Edits to a minibinder for a Thermotogales thiamine-binding protein

The target is a thiamine-binding protein from Thermotogales.

Target sequence: MSELSETGGRVVKLTASVQILPLKCEREISEIVGDVVKIIKESGLNYEIGAHATVVEGEFGEIIDLVKKIYEFCHDNVERSVLNVQFDIKKEGVSIEGKVEKIKREV

Starting binder sequence: GEEIEYLVNKIDVDDDYAQIEVYLLLPGNVILTLFFLVEKKDADNEDIIKEKIEEAYKIAKKILEN

Computed backbone of the complex, before any changes:
């Protein structure tokens, strides 16, 4: 029985900072970084490009799907890399499952 | 579970927050680093650290799925 489908339909958006560090590659580092930025642009998520990282906004699963695409690009195009993802955890919206658990027990 | 090599680190960020850092070695020589911002009271809580390691594993498995 799937408990996840009973969350009440609330959508929680969060932000994550995504950074790619190409450590070894035959291509120019700027080309690799540019390709990753294109992947982020094509994701449809709100984003803000910074000097060292891009901040993206979306549902947790949407962000993971984006990170998966970036990982696959790195796997296929960069000999060695670090992919940094920093999640922003907000007190009020960070535990949707906790809120759902309280509602279930009262109902 | 699945066997993914990982390391865990903890760093104070400011007076109120710390960061749990999980570094996972993925195929293709990609080091995936997942950084979770937590309140300082939670940064030394073994249950919270375990929860973040488990969450990091779930993320890595999702990334590696077809």
């Amino acid at each position: 029985m799937s408990e996840l489908s009973e969350t009440g339909g609330r959508v929680v958006k969060l932000t994550a900072s995504v950074q790619i560090l190409p450590l070894k590659c035959e291509r120019e580092i700027s080309e690799i970084v540019g390709d990753v930025v294109k992947i982020i642009k094509e994701s449809g998520l709100n984003y803000e490009i910074g000097a060292h990282a891009t901040v993206v906004e979306g549902e947790f699963g949407e962000i993971i799907d984006l990170v998966k695409k970036i990982y696959e690009f790195c796997h296929d195009n960069v000999e060695r890399s670090v992919l940094n993802v920093q999640f922003d955890i907000k007190k009020e919206g960070v535990s949707i499952e906790g809120k759902v658990e309280k509602i279930k027990r009262e109902v | 579970g699945e066997e993914i090599e990982y390391l865990v680190n903890k760093i104070d960020v400011d007076d109120d927050y710390a960061q749990i850092e999980v570094y996972l070695l993925l195929p293709g020589n990609v080091i995936l680093t997942l950084f979770f911002l937590v309140e300082k009271k939670d940064a030394d809580n073994e249950d919270i650290i375990k929860e973040k390691i488990e969450e990091a594993y779930k993320i890595a498995k999702k990334i590696l799925e077809n």

All structures here are models, and every statement about binding is a prediction drawn from them, not a measurement.

The first trial, P27G + F35Y + E65P, greatly reduces predicted binding relative to the starting baseline. The binder's Phe35 lies against target Asn84 and Gln86 and pairs its backbone with Val85 and Phe87, whereas Tyr35 retains only the Gln86 contact. Pro65 loses the backbone hydrogen bond to target Lys68. The binder shifts, its Gly27 and Asn29 reaching target His75. Both loop edits alter backbone flexibility, so the tyrosine cannot be singled out.

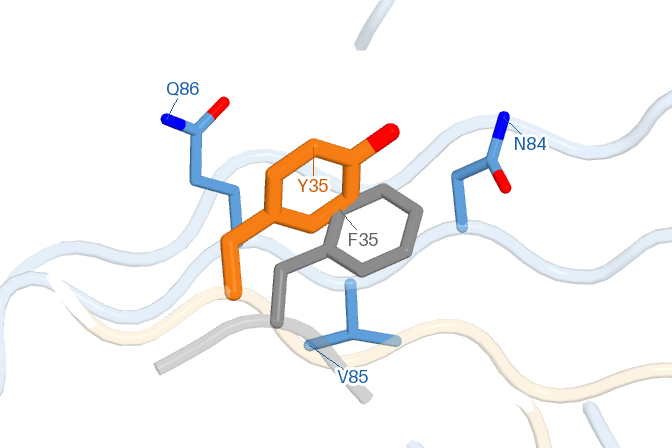
F35Y beside target Asn84, Val85 and Gln86, with the old side chain gray, the new one orange and target residues blue. Each close-up shows one of several predicted models, with close polar atoms joined by dashes; some don't hold up in repeat predictions, and the text doesn't count them.

With F35K + N45D + E55Q, predicted binding is improved, and this design becomes the baseline. Binder Lys35 gives up the Asn84 contact but keeps the backbone pairing and still rests against target Gln86. A flexible chain with a charged tip may suit this polar surface. Position 45 has no lasting target contact before or after, and Gln55 drops a faint one with target Phe60. The contacts do not reveal the source of the gain.

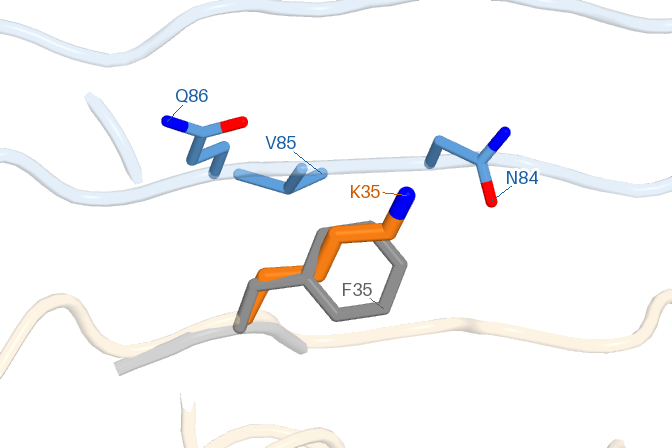
F35K with target Asn84, Val85 and Gln86.

Q19L + P27L + G28N is expected to reduce affinity. Binder Leu19 still touches target Gln86 but cannot form the side-chain hydrogen bond that glutamine makes. Leu27 loses proline's backbone hydrogen bond to target Tyr71, while Asn28 picks up a bond to Tyr71 and contact with His75. The binder's Asn29 also leaves target Glu79 and Arg80 for His75 and Val78. The rearranged loop apparently does not make up for what is lost.

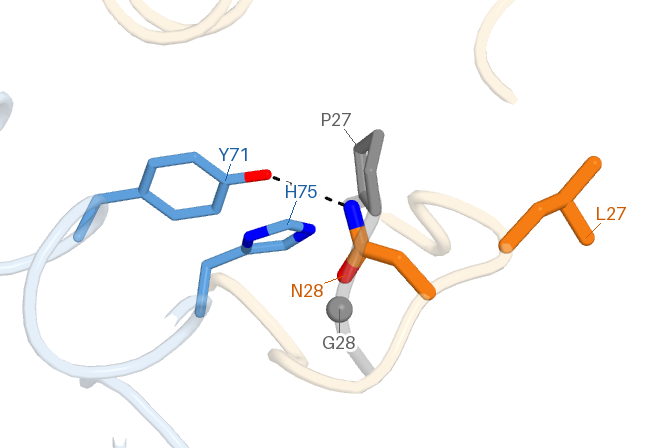
G28N and P27L near target Tyr71 and His75.

The next trial, I31V + F36D + E65D, ranks worse than the baseline. Binder Val31 preserves the backbone pairing with target Ser81 and Leu83 and the contact with Val82, and Asp65 keeps the bond to Lys68. The visible change is at target Phe87, which Asp36 only grazes and the binder's Ile59 no longer touches. Replacing an aromatic partner with a carboxylate beside this hydrophobic ring is the likeliest cost.

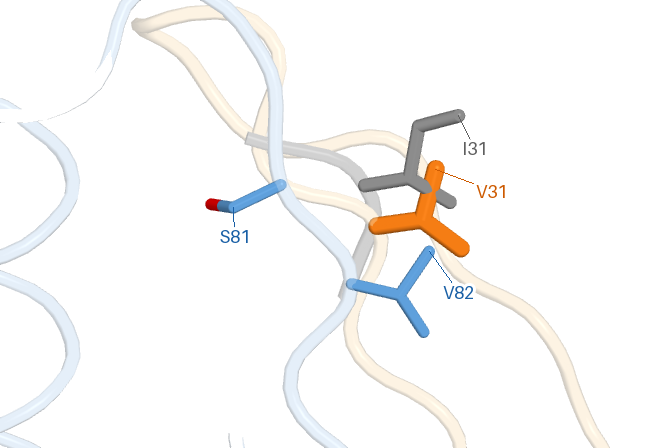
I31V next to target Ser81 and Val82.

Predicted affinity decreases sharply with N29L + I31A + L37Y, and the model finds no reliable placement for the binder. In the baseline, binder Asn29 hydrogen bonds to the backbone of target Glu79, which a leucine side chain cannot do. Alanine removes most of the bulk that Ile31 sets against target Val82. Leu37 only brushes target Phe87 and Asp88, so the other two edits are the more obvious suspects.

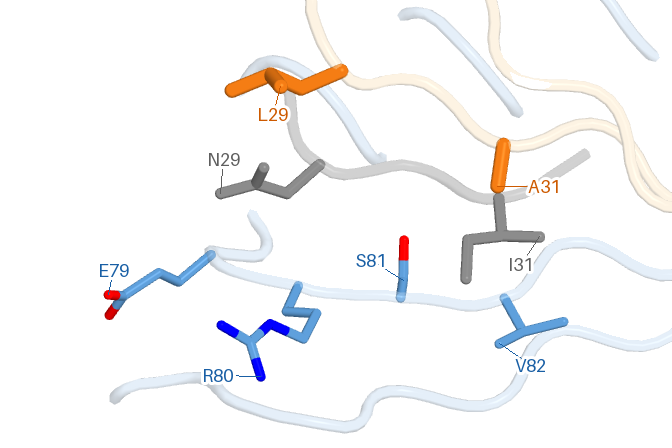
N29L and I31A laid onto the earlier design's pose, with target Glu79, Arg80, Ser81 and Val82.

G28S + F36G + E65N makes the modelled interaction much weaker and leaves the binding mode uncertain. Glycine at binder position 36 removes the ring that meets target Phe87 and is also a poor strand former. Ser28 may restrict a loop lying near target His75. Position 65 bonds to target Lys68 through its backbone, which asparagine could in principle still do.

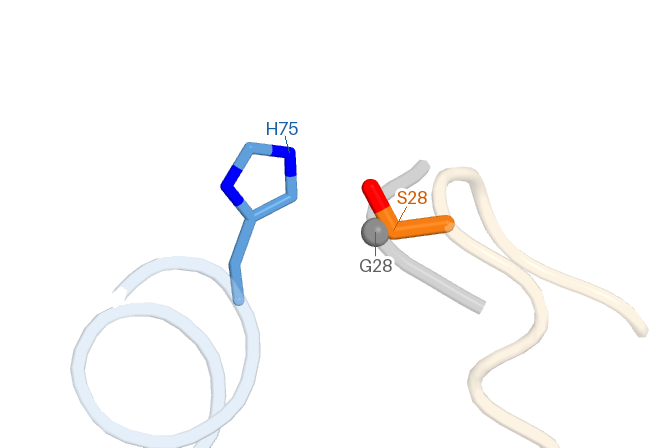
G28S near target His75.

For P27V + V30T + E65Y, predicted binding is greatly reduced. Binder Thr30 keeps valine's contacts with target Tyr71 and Cys74 and adds a hydrogen bond to the His75 backbone. However, the binder moves: Val27 and Tyr65 hold no lasting contacts, Leu26 leaves Tyr71, and Asn29 again abandons target Glu79 and Arg80. Asn29 has now turned toward target His75 with three different replacements of Pro27, suggesting that the proline sets the loop's shape.

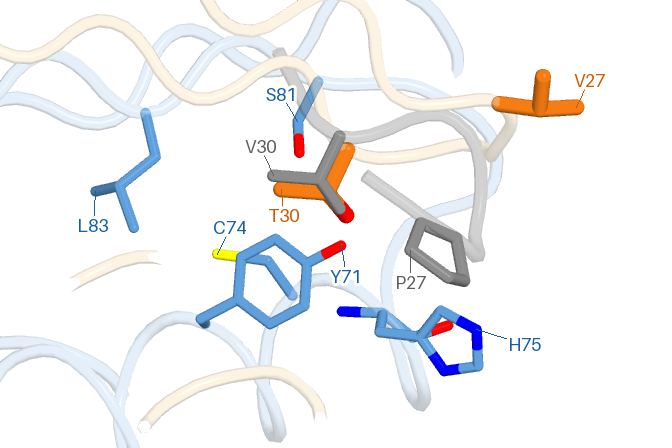
V30T and P27V with target Tyr71, Cys74, His75, Ser81 and Leu83.

E2P + T33V + I63V is expected to enhance affinity, and it is carried forward as the baseline. Binder Val33 loses threonine's hydrogen bond to target Asn84 but stays against that residue and keeps the backbone pairing with Leu83 and Val85. Valine is similar in shape and favors strands, which may help. The binder's Lys35 now also reaches Asn84. Val63 retains the contacts with target Lys68 and Tyr71, and Pro2 makes no lasting contact. No edit can be credited alone, but the threonine's side-chain bond appears dispensable.

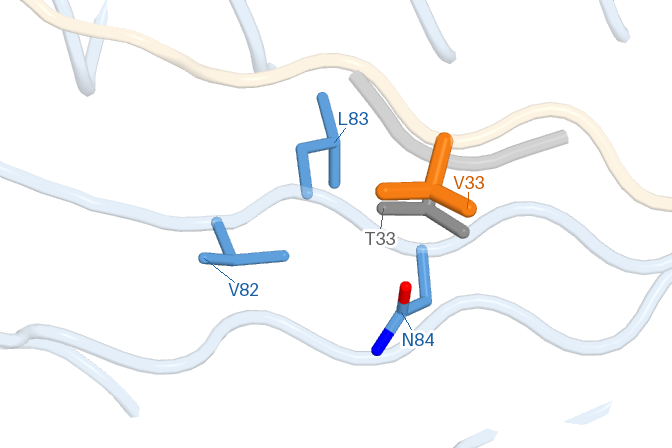
T33V against target Val82, Leu83 and Asn84.

After K41E + D44E + E65S, predicted binding is essentially unchanged, and the baseline stays. Binder loop positions 41 and 44 have no sustained contact with the target in either design. Ser65 makes the same backbone hydrogen bond to target Lys68 as glutamate does, so a negative charge seems unnecessary there despite the nearby lysine.

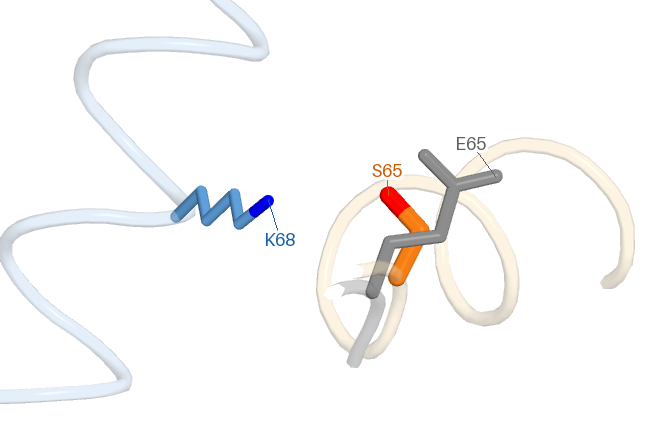
E65S beside target Lys68.

Q19T + G28N + V30W ranks far worse, with no dependable model of the complex. The binder's Val30 sits against Tyr71 and Cys74 on the target helix, where tryptophan probably has too little room. Threonine at 19 may be too short to reproduce the hydrogen bond to target Gln86, and Asn28 again replaces the loop glycine. Any of these could contribute.

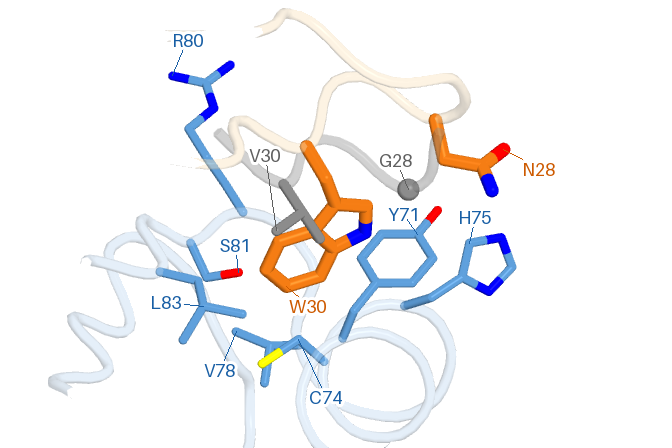
V30W and G28N laid onto the earlier design's pose, with target Tyr71, Cys74, His75, Val78, Arg80, Ser81 and Leu83.

L26W + Q55Y + I59L brings a large decrease in predicted affinity, and the binder's position can no longer be modelled with confidence. Binder Ile59 nestles among target Phe60, Ile64 and Phe87, and leucine, though equally greasy, branches differently. Trp26 adds bulk where leucine meets target Tyr71, and Tyr55 puts a ring where glutamine has no lasting contact. Crowding is plausible, but its location is unresolved.

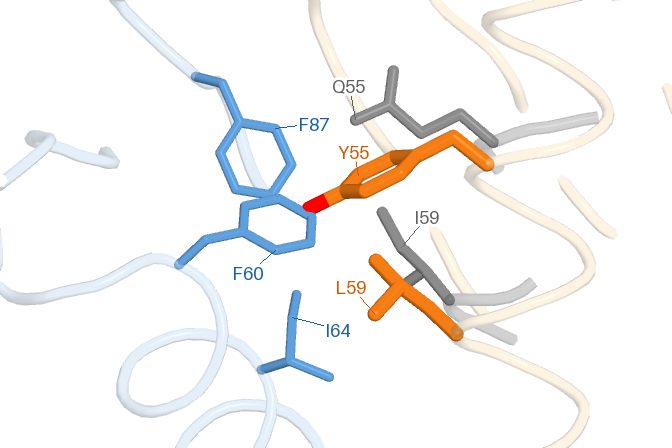
I59L and Q55Y laid onto the earlier design's pose, with target Phe60, Ile64 and Phe87.

The modelled interaction also gets much weaker with L26Y + P27M + L32F, which yields no trustworthy binding mode. The baseline's Leu26 and Leu32 lie against target Tyr71 and Leu83, respectively. Both become larger, stiffer aromatics, while methionine removes proline's constraint on the loop. Hydrophobic character alone is evidently not enough, and fit probably matters too.

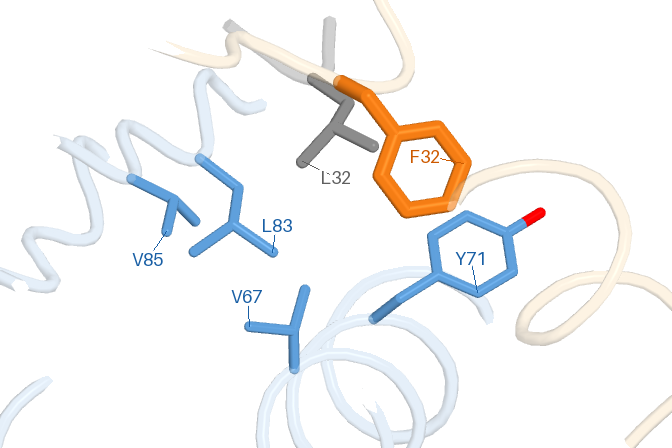
L32F laid onto the earlier design's pose, with target Val67, Tyr71, Leu83 and Val85.

N29K + V33F + L64F is expected to reduce affinity greatly, and the docking becomes uncertain. Lysine replaces the short amide that links binder position 29 to the target's Glu79 backbone, and brings positive charge near target Arg80. Phe33 puts a ring in the paired strand where compact side chains have fitted against target Asn84. Phe64 enlarges another binder residue that touches target Tyr71.

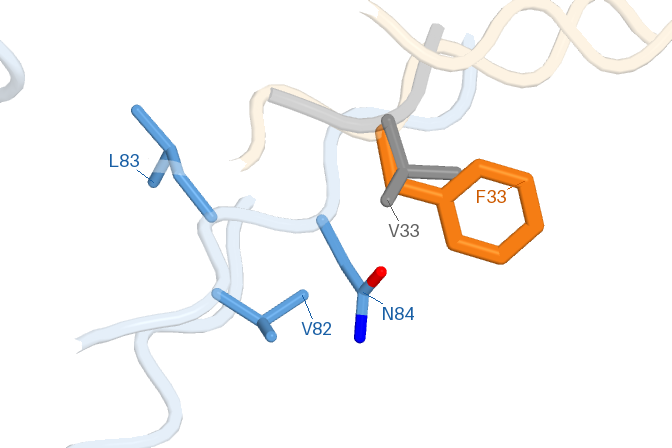
V33F with target Val82, Leu83 and Asn84.

With L34Q + L64F + E65Q, predicted binding is again far reduced and no convincing complex emerges. Binder Leu34 covers target Val85, so glutamine places a polar amide on a hydrophobic surface, possibly without a hydrogen-bonding partner. Phe64 recurs from the previous trial and could also be responsible. Gln65 seems less likely, since that position tolerates serine.

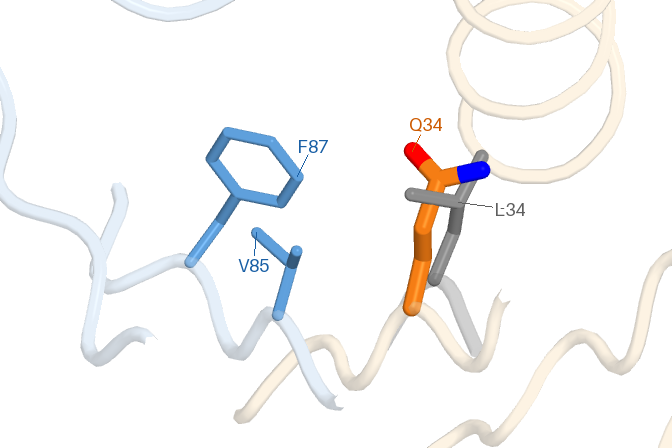
L34Q near target Val85 and Phe87.

I31L + D44E + K62E leaves predicted affinity about the same and is not adopted. Binder Leu31 reproduces isoleucine's backbone pairing and its contact with target Val82, and Glu44 remains off the interface. Glu62 touches target Ile64 as lysine does, presumably through the aliphatic part of its side chain. It also sits near the like charge of target Asp65, without an evident net penalty.

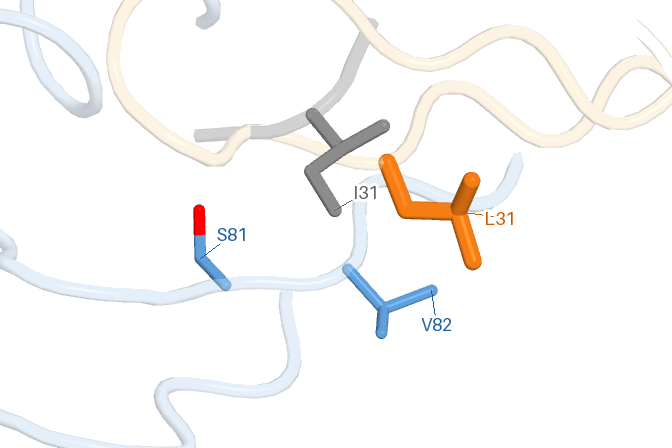
I31L beside target Ser81 and Val82.

For I31L + L34I + E65S, predicted binding is likewise unchanged, so the baseline holds. Binder Leu31 and Ser65 again preserve the contacts at their positions. Ile34 keeps target Val85 and extends to Phe87, while the binder's Phe36 loses its contact with that ring. One hydrophobic contact appears to substitute for another.

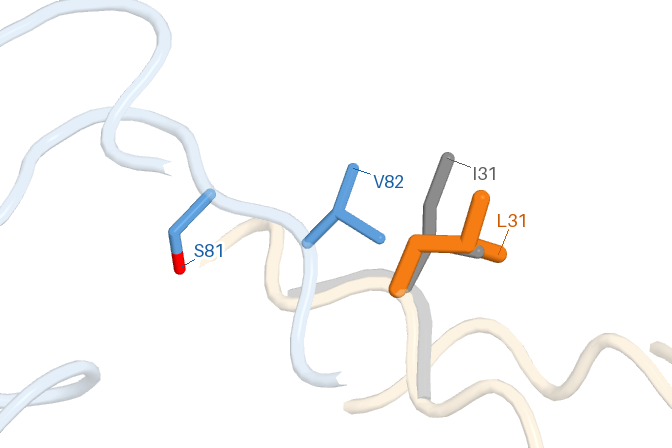
I31L with target Ser81 and Val82, showing the old binder laid onto the new pose.

L7E + L37F + L64V ranks level with the baseline, which is retained. Binder Phe37 gains contact with target Gln86, but the binder's Gln19 loses its hydrogen bond to that residue and Lys35 leaves target Asn84. Val64 still meets target Tyr71, and binder Lys62 and Val63 add backbone hydrogen bonds to Lys68. Position 7 stays off the interface. The gains and losses may simply cancel.

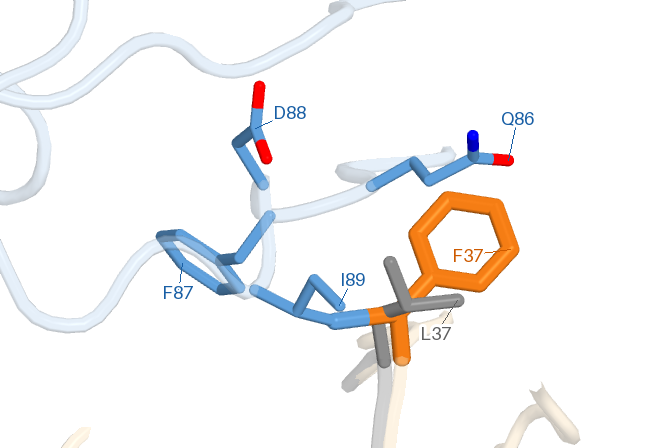
L37F with target Gln86, Phe87, Asp88 and Ile89.

V30T + I31R + K35Q causes a large drop in predicted affinity, with no credible bound arrangement. Arginine puts a long, charged side chain where binder Ile31 lies against target Val82, near target Arg80. Thr30 again adds polarity beside target Tyr71 and Cys74, and Gln35 removes the lysine's charge over target Asn84 and Gln86. Arg31 is a reasonable suspect, though it is not tested alone.

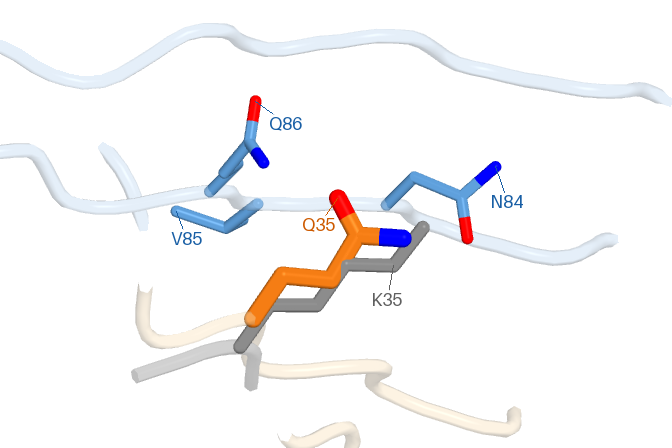
K35Q with target Asn84, Val85 and Gln86.

The best design overall carries E2P + T33V + F35K + N45D + E55Q + I63V. It ranks better than the starting design, and its interface is modelled with confidence.

Final binder sequence: GPEIEYLVNKIDVDDDYAQIEVYLLLPGNVILVLKFLVEKKDADDEDIIKEKIEQAYKIAKKVLEN

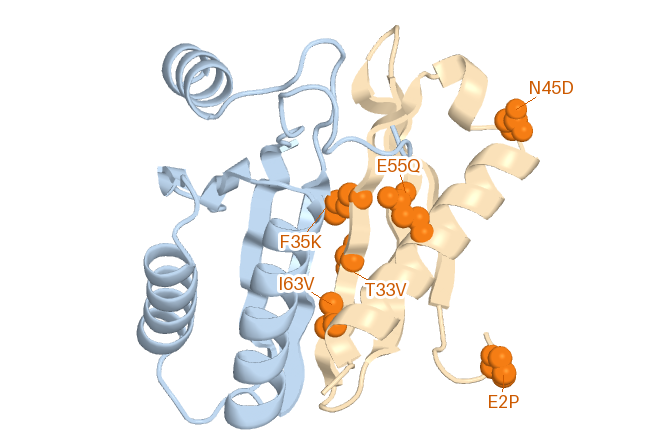
The whole final complex, with the target pale blue, the binder pale orange and side chains that differ from the start as orange spheres.

Against this target, the predictions favor a binder strand, residues 29 to 35, whose backbone pairs with target Ser81, Leu83, Val85 and Phe87. Along it they favor asparagine at 29 for the Glu79 backbone, valine at 30 for Tyr71 and Cys74, and isoleucine or leucine at 31 for Val82. Leucine at 32 and leucine or isoleucine at 34 cover target Leu83 and Val85. Val33 and Lys35 are the preferred partners for target Asn84 and Gln86, although each arrives alongside other edits. Binder Gln19 adds a hydrogen bond to Gln86.

The predictions also favor hydrophobic cover for target Phe87, supplied by binder Phe36 and Ile59, the latter reaching target Phe60 and Ile64 as well. Target Tyr71 is best met by modest aliphatic side chains at binder positions 26, 63 and 64, with Pro27 and Gly28 kept in the adjoining loop. Binder position 65 holds target Lys68 through its backbone and accepts glutamate or serine, while positions 7, 41, 44 and 62 appear tolerant of glutamate.

The changes to avoid are large aromatics at binder positions 26, 30, 32, 33 and 64, polar or very small residues at 31, 34 and 36, and replacements at 27 to 29. Because these edits are only tried in combination, the predictions support the overall pattern more firmly than any single prohibition.